Editing a nanobody against a TIGR02444 family protein

The target is a TIGR02444 family protein from a Pseudomonadota bacterium: MNELPAHPFWGWSLEIYGRPGVEETLLDLQDRLGLDVNLLLFACWTGATGRGRLAGGEWTRLIDGTADWRANVVEPLRAIRRHLKDLGDKPGATALYETIKALELEAEHAAQLAIACMATDIGESDVAAAIQIADASANLEGCIAAAGLSLSDGDRALLISLARGCCGCPQA

The starting nanobody, numbered sequentially rather than by an antibody scheme: QVQLQESGGGLVQPGGSLRLSCAASGDILDIWFTGWYRQSPGKQRELVATILVTGSKYHVYSVKGRFTISRENAKNAWYLQMNSLKPEDTGVYYCHAFLDERGNSWGQGTQVTVSS

This is the structural model for those sequences.
């Protein structure tokens, strides 16, 4: 039985994708703003687990340290997978689609491990949900600011909604 | 769209075993990972186990070593073998599939009750 390497961030991410609205928000931010979903998840995970807030310089370091893997491994695999899906009924396309899809998922997992290894390990703590949401929201804004992006008022509302969805607190 | 149907729940004594089954139909190529969630009375729905298209499996700490997720691709089905059941495992178990950029699909739920 093959299990993925044991890291709490990956297991947490798999659970979070099962929550209402989370995946849709992550994909919207990725597609519109070019943001790395794994960094957005890490921003939320850090707040949700009581690890607090990362400084803007830390976000810059994480973005810079993962950029090559994303540009030269993850994104090319994604482009191939999407193209194969558009080919539909071409002989062999379905089998290759499934193979490339599995490779893309492994590359995303590796990206998450790299983020977790590069980040300063503050350690988890048990904090109130309101603090988790506030910290996740601040981390999301810090990550986006380090990426050199400005947030609209609508984008800020999406980040708050994402933080709430990731921290396990029902909508207030 | 993917339609999911669970079976296999029931009443069992502590230390007993159950096997849950989930069958999927529809756009199964859109599935990225599948799994099981559970909801205990008064609590939120929580992940129990997941299996990815890579074949890799993930079990939450509270069930690791006791529960095993598996998938049978030929039948588009996945299973949760639950051994050494405890009263705190009581809840409604939902099968789950995460689809290619289309979000989550859920079964109707099957009750698992662990009681003396």
């Amino acid at each position: 039985m093959n299990e993925l390497p044991a890291h709490p961030f990956w297991g947490w991410s798999l659970e979070i994708y099962g929550r209402p609205g989370v995946e849709e928000t992550l994909l919207d931010l990725q597609d519109r703003l070019g943001l790395d979903v794994n960094l957005l998840l890490f921003a939320c995970w850090t707040g949700a687990t009581g690890r607090g807030r990362l400084a803007g310089g830390e976000w810059t370091r994480l973005i810079d340290g993962t950029a090559d893997w994303r540009a030269n491994v993850v994104e090319p695999l994604r482009a191939i997978r999407r193209h194969l899906k558009d080919l539909g009924d071409k002989p062999g396309a379905t089998a290759l689609y499934e193979t490339i899809k599995a490779l893309e998922l492994e590359a995303e997992h590796a990206a998450q491990l790299a983020i977790a290894c590069m980040a300063t390990d503050i350690g988890e703590s048990d904090v109130a949900a309101a603090i988790q949401i506030a910290d996740a929201s601040a981390n999301l804004e810090g990550c986006i600011a380090a990426a050199g992006l400005s947030l609209s008022d609508g984008d800020r509302a999406l980040l708050i909604s994402l933080a709430r969805g990731c921290c396990g607190c029902p909508q207030a | 769209q993917v339609q999911l149907q669970e079976s296999g729940g029931g009443l069992v004594q502590p230390g007993g075993s159950l096997r849950l089954s989930c069958a999927a139909s529809g756009d199964i190529l859109d599935i990225w990972f599948t799994g099981w969630y559970r909801q205990s009375p008064g609590k939120q729905r929580e992940l129990v186990a997941t299996i990815l298209v890579t074949g890799s499996k993930y079990h939450v700490y509270s069930v690791k070593g006791r529960f095993t997720i598996s998938r049978e691709n030929a039948k588009n089905a996945w299973y949760l073998q639950m051994n050494s059941l405890k009263p705190e495992d009581t809840g409604v178990y939902y099968c789950h599939a995460f689809l290619d950029e289309r979000g989550n699909s859920w079964g109707q739920g099957t009750q698992v009750t662990v009681s003396s």

No experiment stands behind these structures or binding outcomes; all are predictions.

Does W32->E + F98->M cost us anything in predicted binding? In the starting design, our first reference, W32 in CDR1 lies against target R81, K101 and L105, and F98 in CDR3 against target Y17 and E23. Yes, a great deal, and the candidate cannot be placed reliably on the target. Replacing a broad indole with a small charged group plausibly removes important packing, though either edit could be responsible.

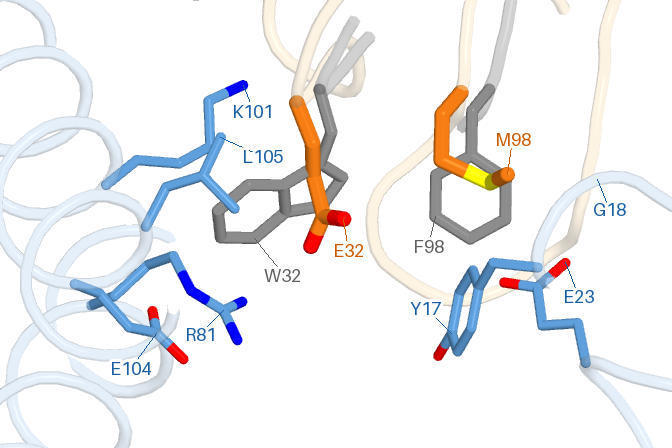
W32->E + F98->M near target Y17, E23, R81, K101 and L105, with old side chains gray, new ones orange and target residues blue. These views use one predicted model apiece and draw its polar contacts as dashes; a bond that most other predictions lack is treated as absent in the text.

Does H59->N, at a CDR2 position with no lasting target contact, compromise recognition? No, predicted recognition is about the same. Asparagine stays clear of the target too, so the interface probably has little to gain or lose. The reference stays.

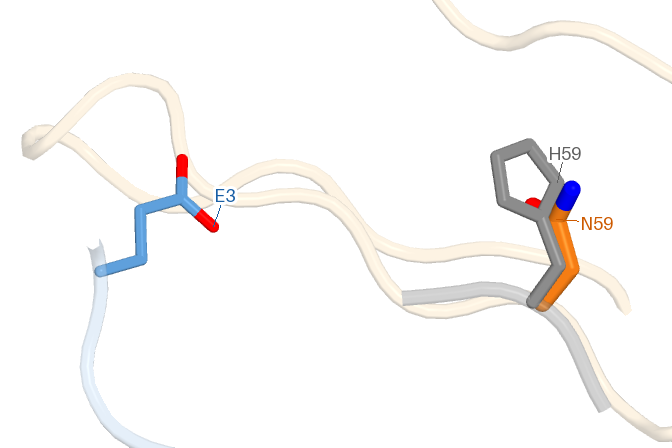
H59->N, shown with target E3.

Is G55->L + F98->Y expected to increase affinity? G55 in CDR2 only grazes target N2, while F98 rests on target Y17 and E23. No, little change is expected. L55 finds no stable contact, and Y98 keeps the ring's packing while adding a hydrogen bond to E23. An exposed hydrogen bond may do little more than replace one to water. Neither edit is kept.

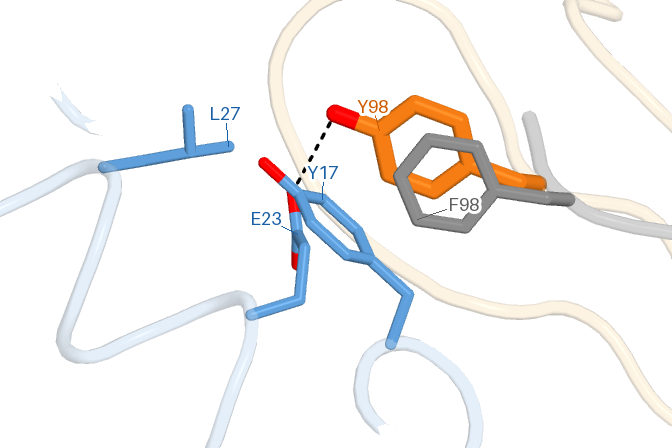
F98->Y beside target Y17, E23 and L27.

Is a colleague right that L29->I binds more poorly than the reference? L29 in CDR1 touches target T94 and E98, and its backbone hydrogen-bonds to target K101. No, it is predicted to bind more strongly. I29 keeps the backbone bond and now meets target Y97. In CDR2, V53 gains contact with target L105, and Y58 packs against and hydrogen-bonds to target E15. Isoleucine's earlier branching may seat the loop, and with it the whole binder, more favorably. This candidate becomes the reference.

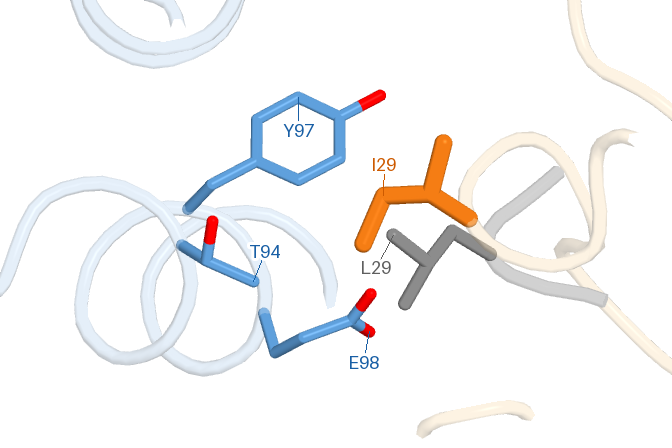
L29->I among target T94, Y97 and E98.

Does Y58->F + F98->H carry a cost in binding? Y58 covers target G11, L14 and E15 and hydrogen-bonds to E15, and F98 sits on target Y17 and E23. Yes, predicted binding weakens. F58 retains only G11, whereas H98 keeps its neighbors and adds a hydrogen bond to E23. The missing tyrosine hydroxyl is a likely cause, but the edits are not tested apart. We keep the reference.

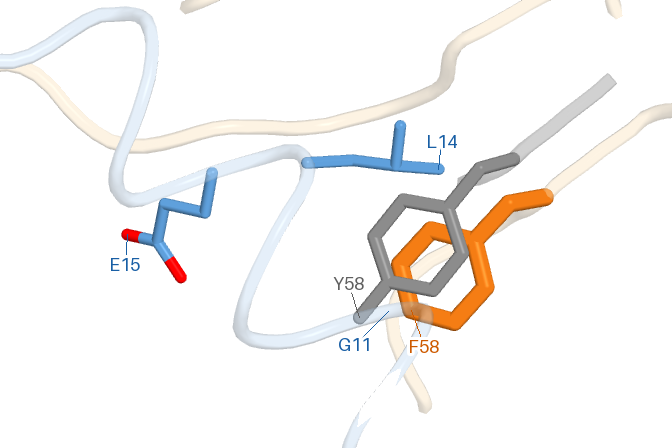
Y58->F beside target G11, L14 and E15.

Does L52->V compromise recognition? L52 in CDR2 fits against a hydrophobic patch formed by target W10, L14 and L105. Yes, predicted recognition suffers. Valine no longer reaches W10, while the binder's V53 loses target K101 and L105 and its Y58 loses target L14. The shorter side chain seems to underfill the patch and loosen the loop around it, so leucine stays.

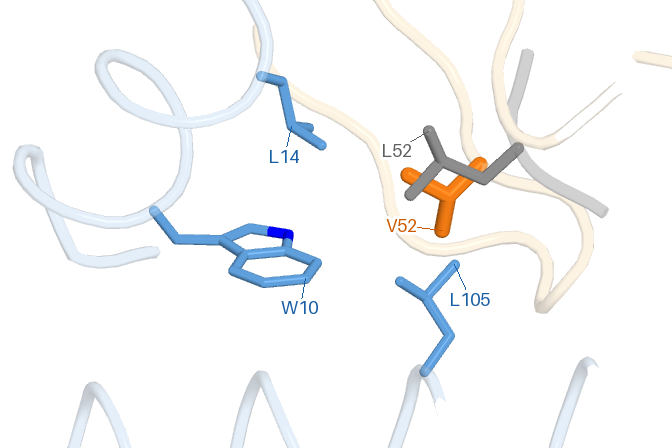
L52->V facing target W10, L14 and L105.

Should we expect higher affinity from I29->H, given that I29 leans on target Y97 and bonds through its backbone to target K101? No, affinity is expected to stay about level. Histidine keeps the backbone bond but gives up Y97, and framework Y37 gains a hydrogen bond to the backbone of target G18. Packing on Y97 therefore seems dispensable, or its loss is offset. I29 stays.

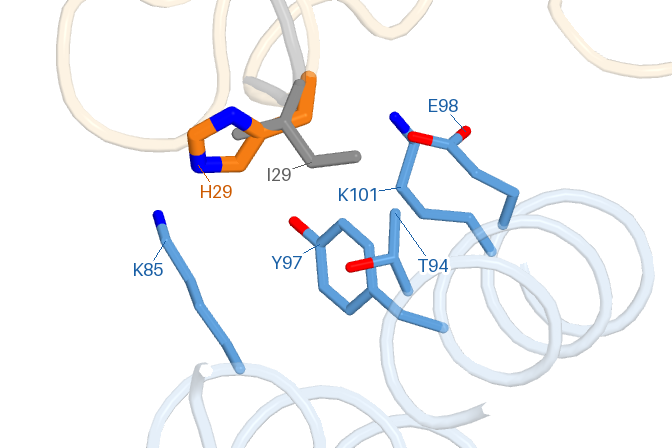
I29->H with target K85, T94, Y97, E98 and K101.

Would I31->M bind more poorly than the reference, as a colleague suspects? I31 in CDR1 meets the target only through a backbone hydrogen bond to K101. No, predicted binding is stronger. M31 makes the same bond, while the binder's I29 gains contact with target T94 and its E101 forms a salt bridge with target R82. The methionine side chain has no target contact to explain the gain, so the effect may come through loop shape. This candidate is the new reference.

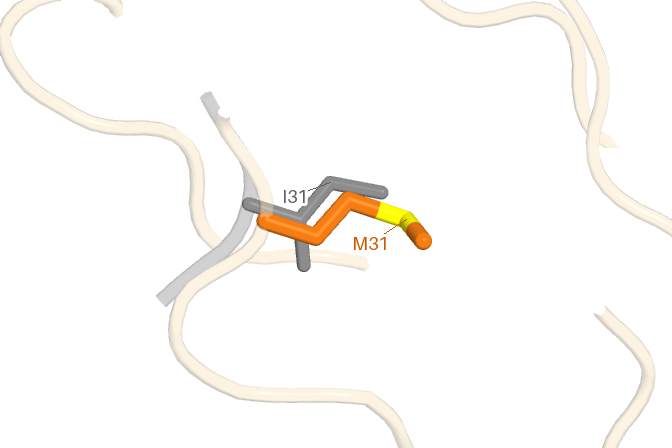
I31->M, with no target residue close enough to be drawn.

Do we lose any binding with T54->M? T54 in CDR2 nestles against A102, L105 and E106 on a target helix. Yes, the predicted loss is large, and no dependable bound arrangement emerges. Threonine is compact, and there is probably no room for a long methionine so close to the helix. The edit is dropped.

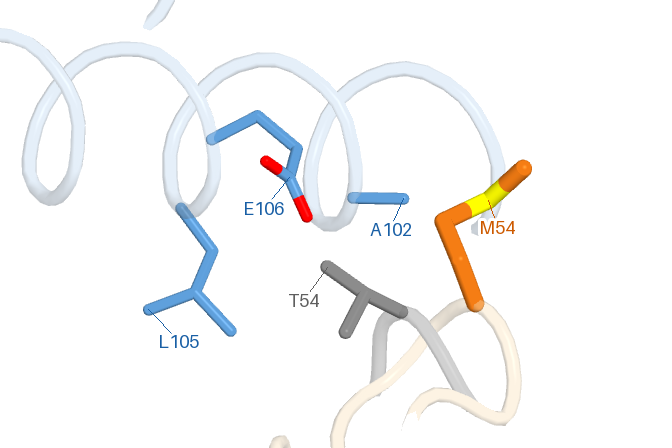
T54->M against target A102, L105 and E106.

Does L52->F, which enlarges the side chain lying on target W10, L14 and L105, compromise recognition? Yes, severely in the prediction, which leaves the binder's position uncertain. A rigid ring likely overcrowds the patch. Since valine also fares worse, this site appears to select for size and shape as well as hydrophobicity. The reference keeps L52.

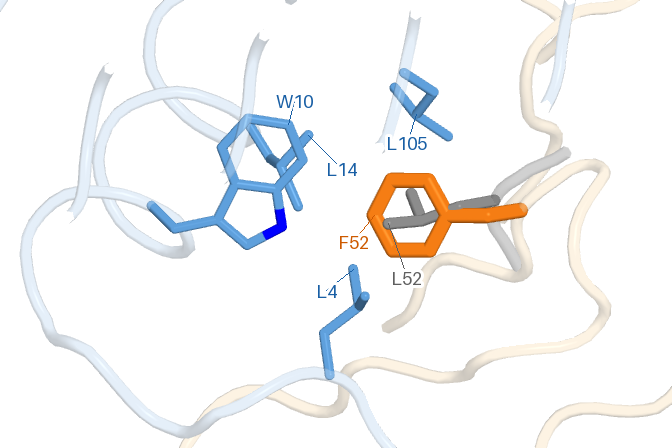
L52->F among target L4, W10, L14 and L105.

Is D100->Y expected to raise affinity? D100 in CDR3 forms salt bridges with target R81 and K85. No, a decrease is expected. Tyrosine exchanges those bridges for packing against target L27 and R81, and the binder's I29 slips off target T94. Either the lost charge or the added bulk could be the cause, and this candidate cannot separate them. D100 stays.

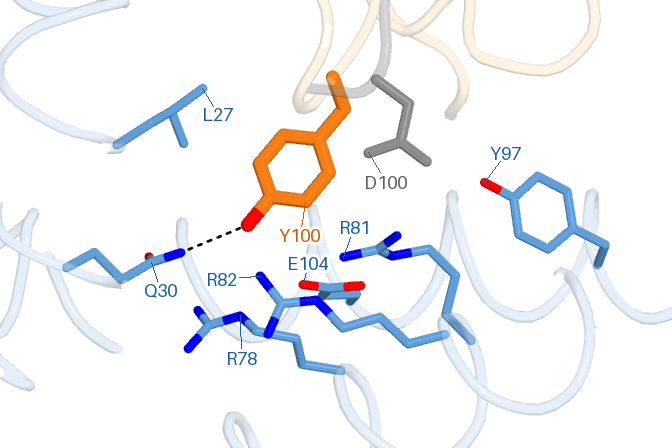
D100->Y with target L27, R78, R81, R82 and Y97.

Is it true, as a colleague thinks, that F33->L + D100->F binds more poorly? F33 in CDR1 lies on target L14 and L105, and D100 pairs with target R81 and K85. Yes, predicted binding is far poorer, with no trustworthy model of the complex. A ring at binder position 100 may again be unwelcome, and leucine may cover the hydrophobic patch less fully, but their shares are unknown. Both edits are dropped.

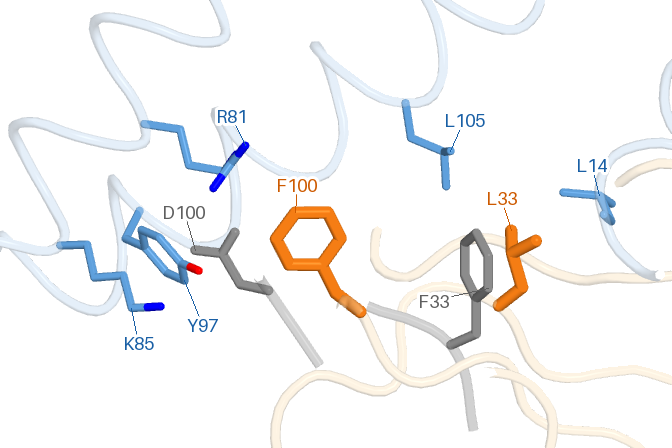
F33->L + D100->F near target L14, R81, K85, Y97 and L105.

Does Y58->L + F98->H cost us binding? Y58 spans target G11, L14 and E15, hydrogen-bonding to the last, and F98 contacts target Y17 and E23. Yes, predicted binding falls sharply. L58 hardly brushes G11, framework V60 loses target E15, and H98 makes the same contacts as in its earlier appearance. The drop is larger than when H98 accompanied F58, which suggests that the ring at binder position 58 matters, although the reference has since gained M31. We keep neither edit.

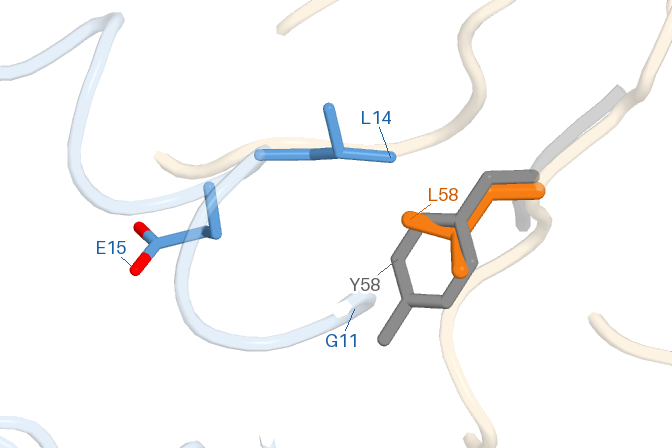
Y58->L beside target G11, L14 and E15.

Does D100->A, which removes the carboxylate paired with target R81 and K85, compromise recognition? No, predicted recognition is essentially unchanged. Alanine only skims R81, but the binder's neighboring E101 forms a salt bridge with that arginine and may compensate. The charge at binder position 100 thus looks dispensable, making bulk the likelier problem with tyrosine. The reference is unchanged.

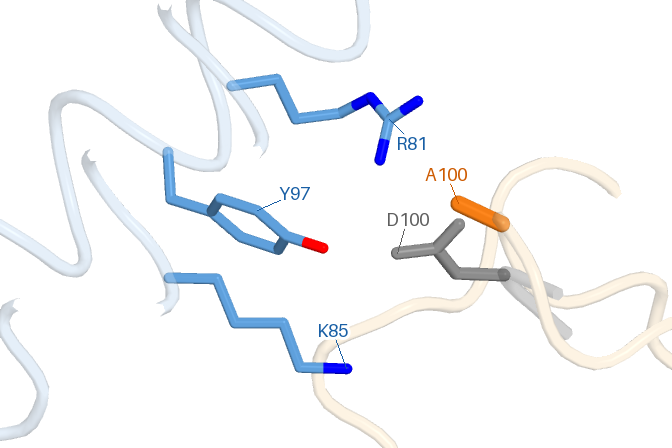
D100->A near target R81, K85 and Y97.

Is F98->L + R102->P expected to increase affinity? Both sit in CDR3, where F98 touches target Y17 and E23 and R102 has no persistent target contact. Yes, an increase is expected. L98 keeps Y17 but leaves E23, which now hydrogen-bonds to the backbone and side chain of the binder's N104. P102 stays off the target, the binder's E101 loses its bridge to target R82, and the backbone bond to target K101 passes from M31 to D30. Leucine may make room while proline stiffens the loop, but neither can be credited alone. Both enter the reference.

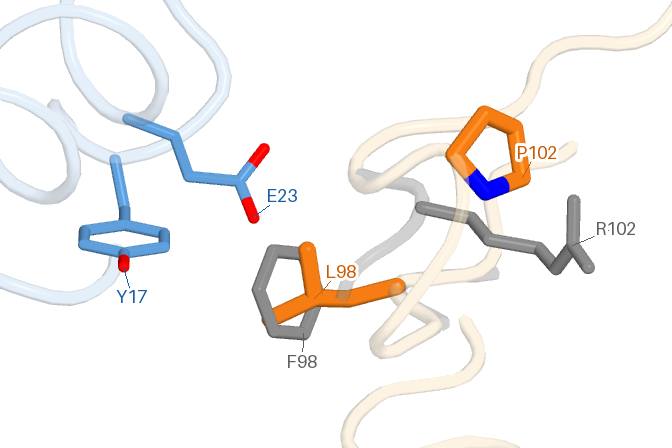
F98->L + R102->P with target Y17 and E23.

Is a colleague right to expect weaker binding from Y58->W + L98->S? Y58 lies along target G11, L14 and E15 with its hydrogen bond to E15, and L98 rests on target Y17. Yes, predicted binding is weaker. W58 keeps G11 and L14 but loses E15, and S98 no longer holds on to the target. Framework Y37 and L47 gain hydrogen bonds to E15, evidently without making up the difference. Lost contacts at either edited position could explain the decline, and the reference stands.

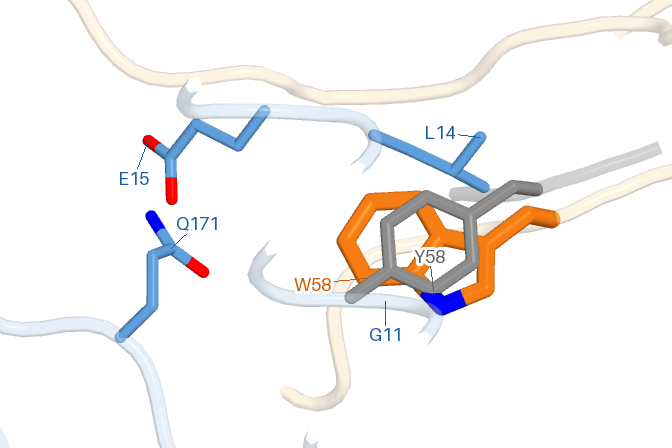
Y58->W with target G11, L14, E15 and Q171.

Does N104->M cost us anything in binding? N104 in CDR3 hydrogen-bonds to target E23 and to the backbone of target Y17. No, predicted binding holds at about the same level. Methionine gives up those bonds and settles against target Y17 and G18, while the binder's D100 gains a hydrogen bond to target Y97 and a salt bridge to target K101. The new contacts appear to balance the old, and N104 stays.

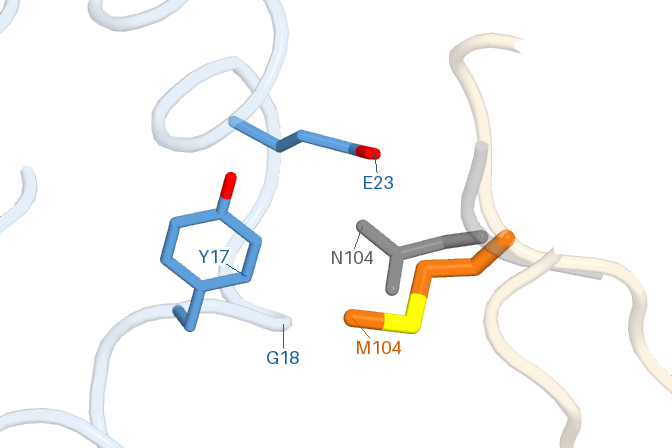
N104->M beside target Y17, G18 and E23.

The best design carries L29->I + I31->M + F98->L + R102->P. It has a confidently modelled interface and is predicted to bind far better than the start: QVQLQESGGGLVQPGGSLRLSCAASGDIIDMWFTGWYRQSPGKQRELVATILVTGSKYHVYSVKGRFTISRENAKNAWYLQMNSLKPEDTGVYYCHALLDEPGNSWGQGTQVTVSS

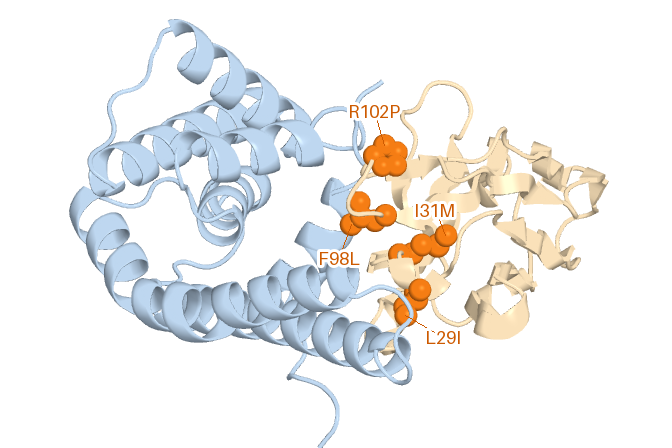
The final complex, with the target pale blue, the binder pale orange and the side chains that differ from the start as orange spheres.

The predictions favor a binder that closely fits the hydrophobic patch at target W10, L14 and L105. That means leucine at binder position 52, where both valine and phenylalanine do worse, and a compact threonine at 54 rather than a long methionine. They also favor keeping the rings of binder W32 and F33, and of Y58 with its hydrogen bond to target E15, although these were changed only alongside other edits.

In CDR1, the predictions favor isoleucine at 29, with histidine comparable, and methionine at 31, in a loop whose backbone bonds to target K101. In CDR3, they favor leucine at 98 against target Y17, together with proline at 102. Binder position 100 accepts aspartate or alanine but appears to dislike aromatic bulk, and 104 accepts either asparagine or methionine. Added hydrogen bonds alone are no assurance of a predicted gain, so the modelled preference is to preserve the close fit of CDR2 and look for improvement in CDR1 and CDR3.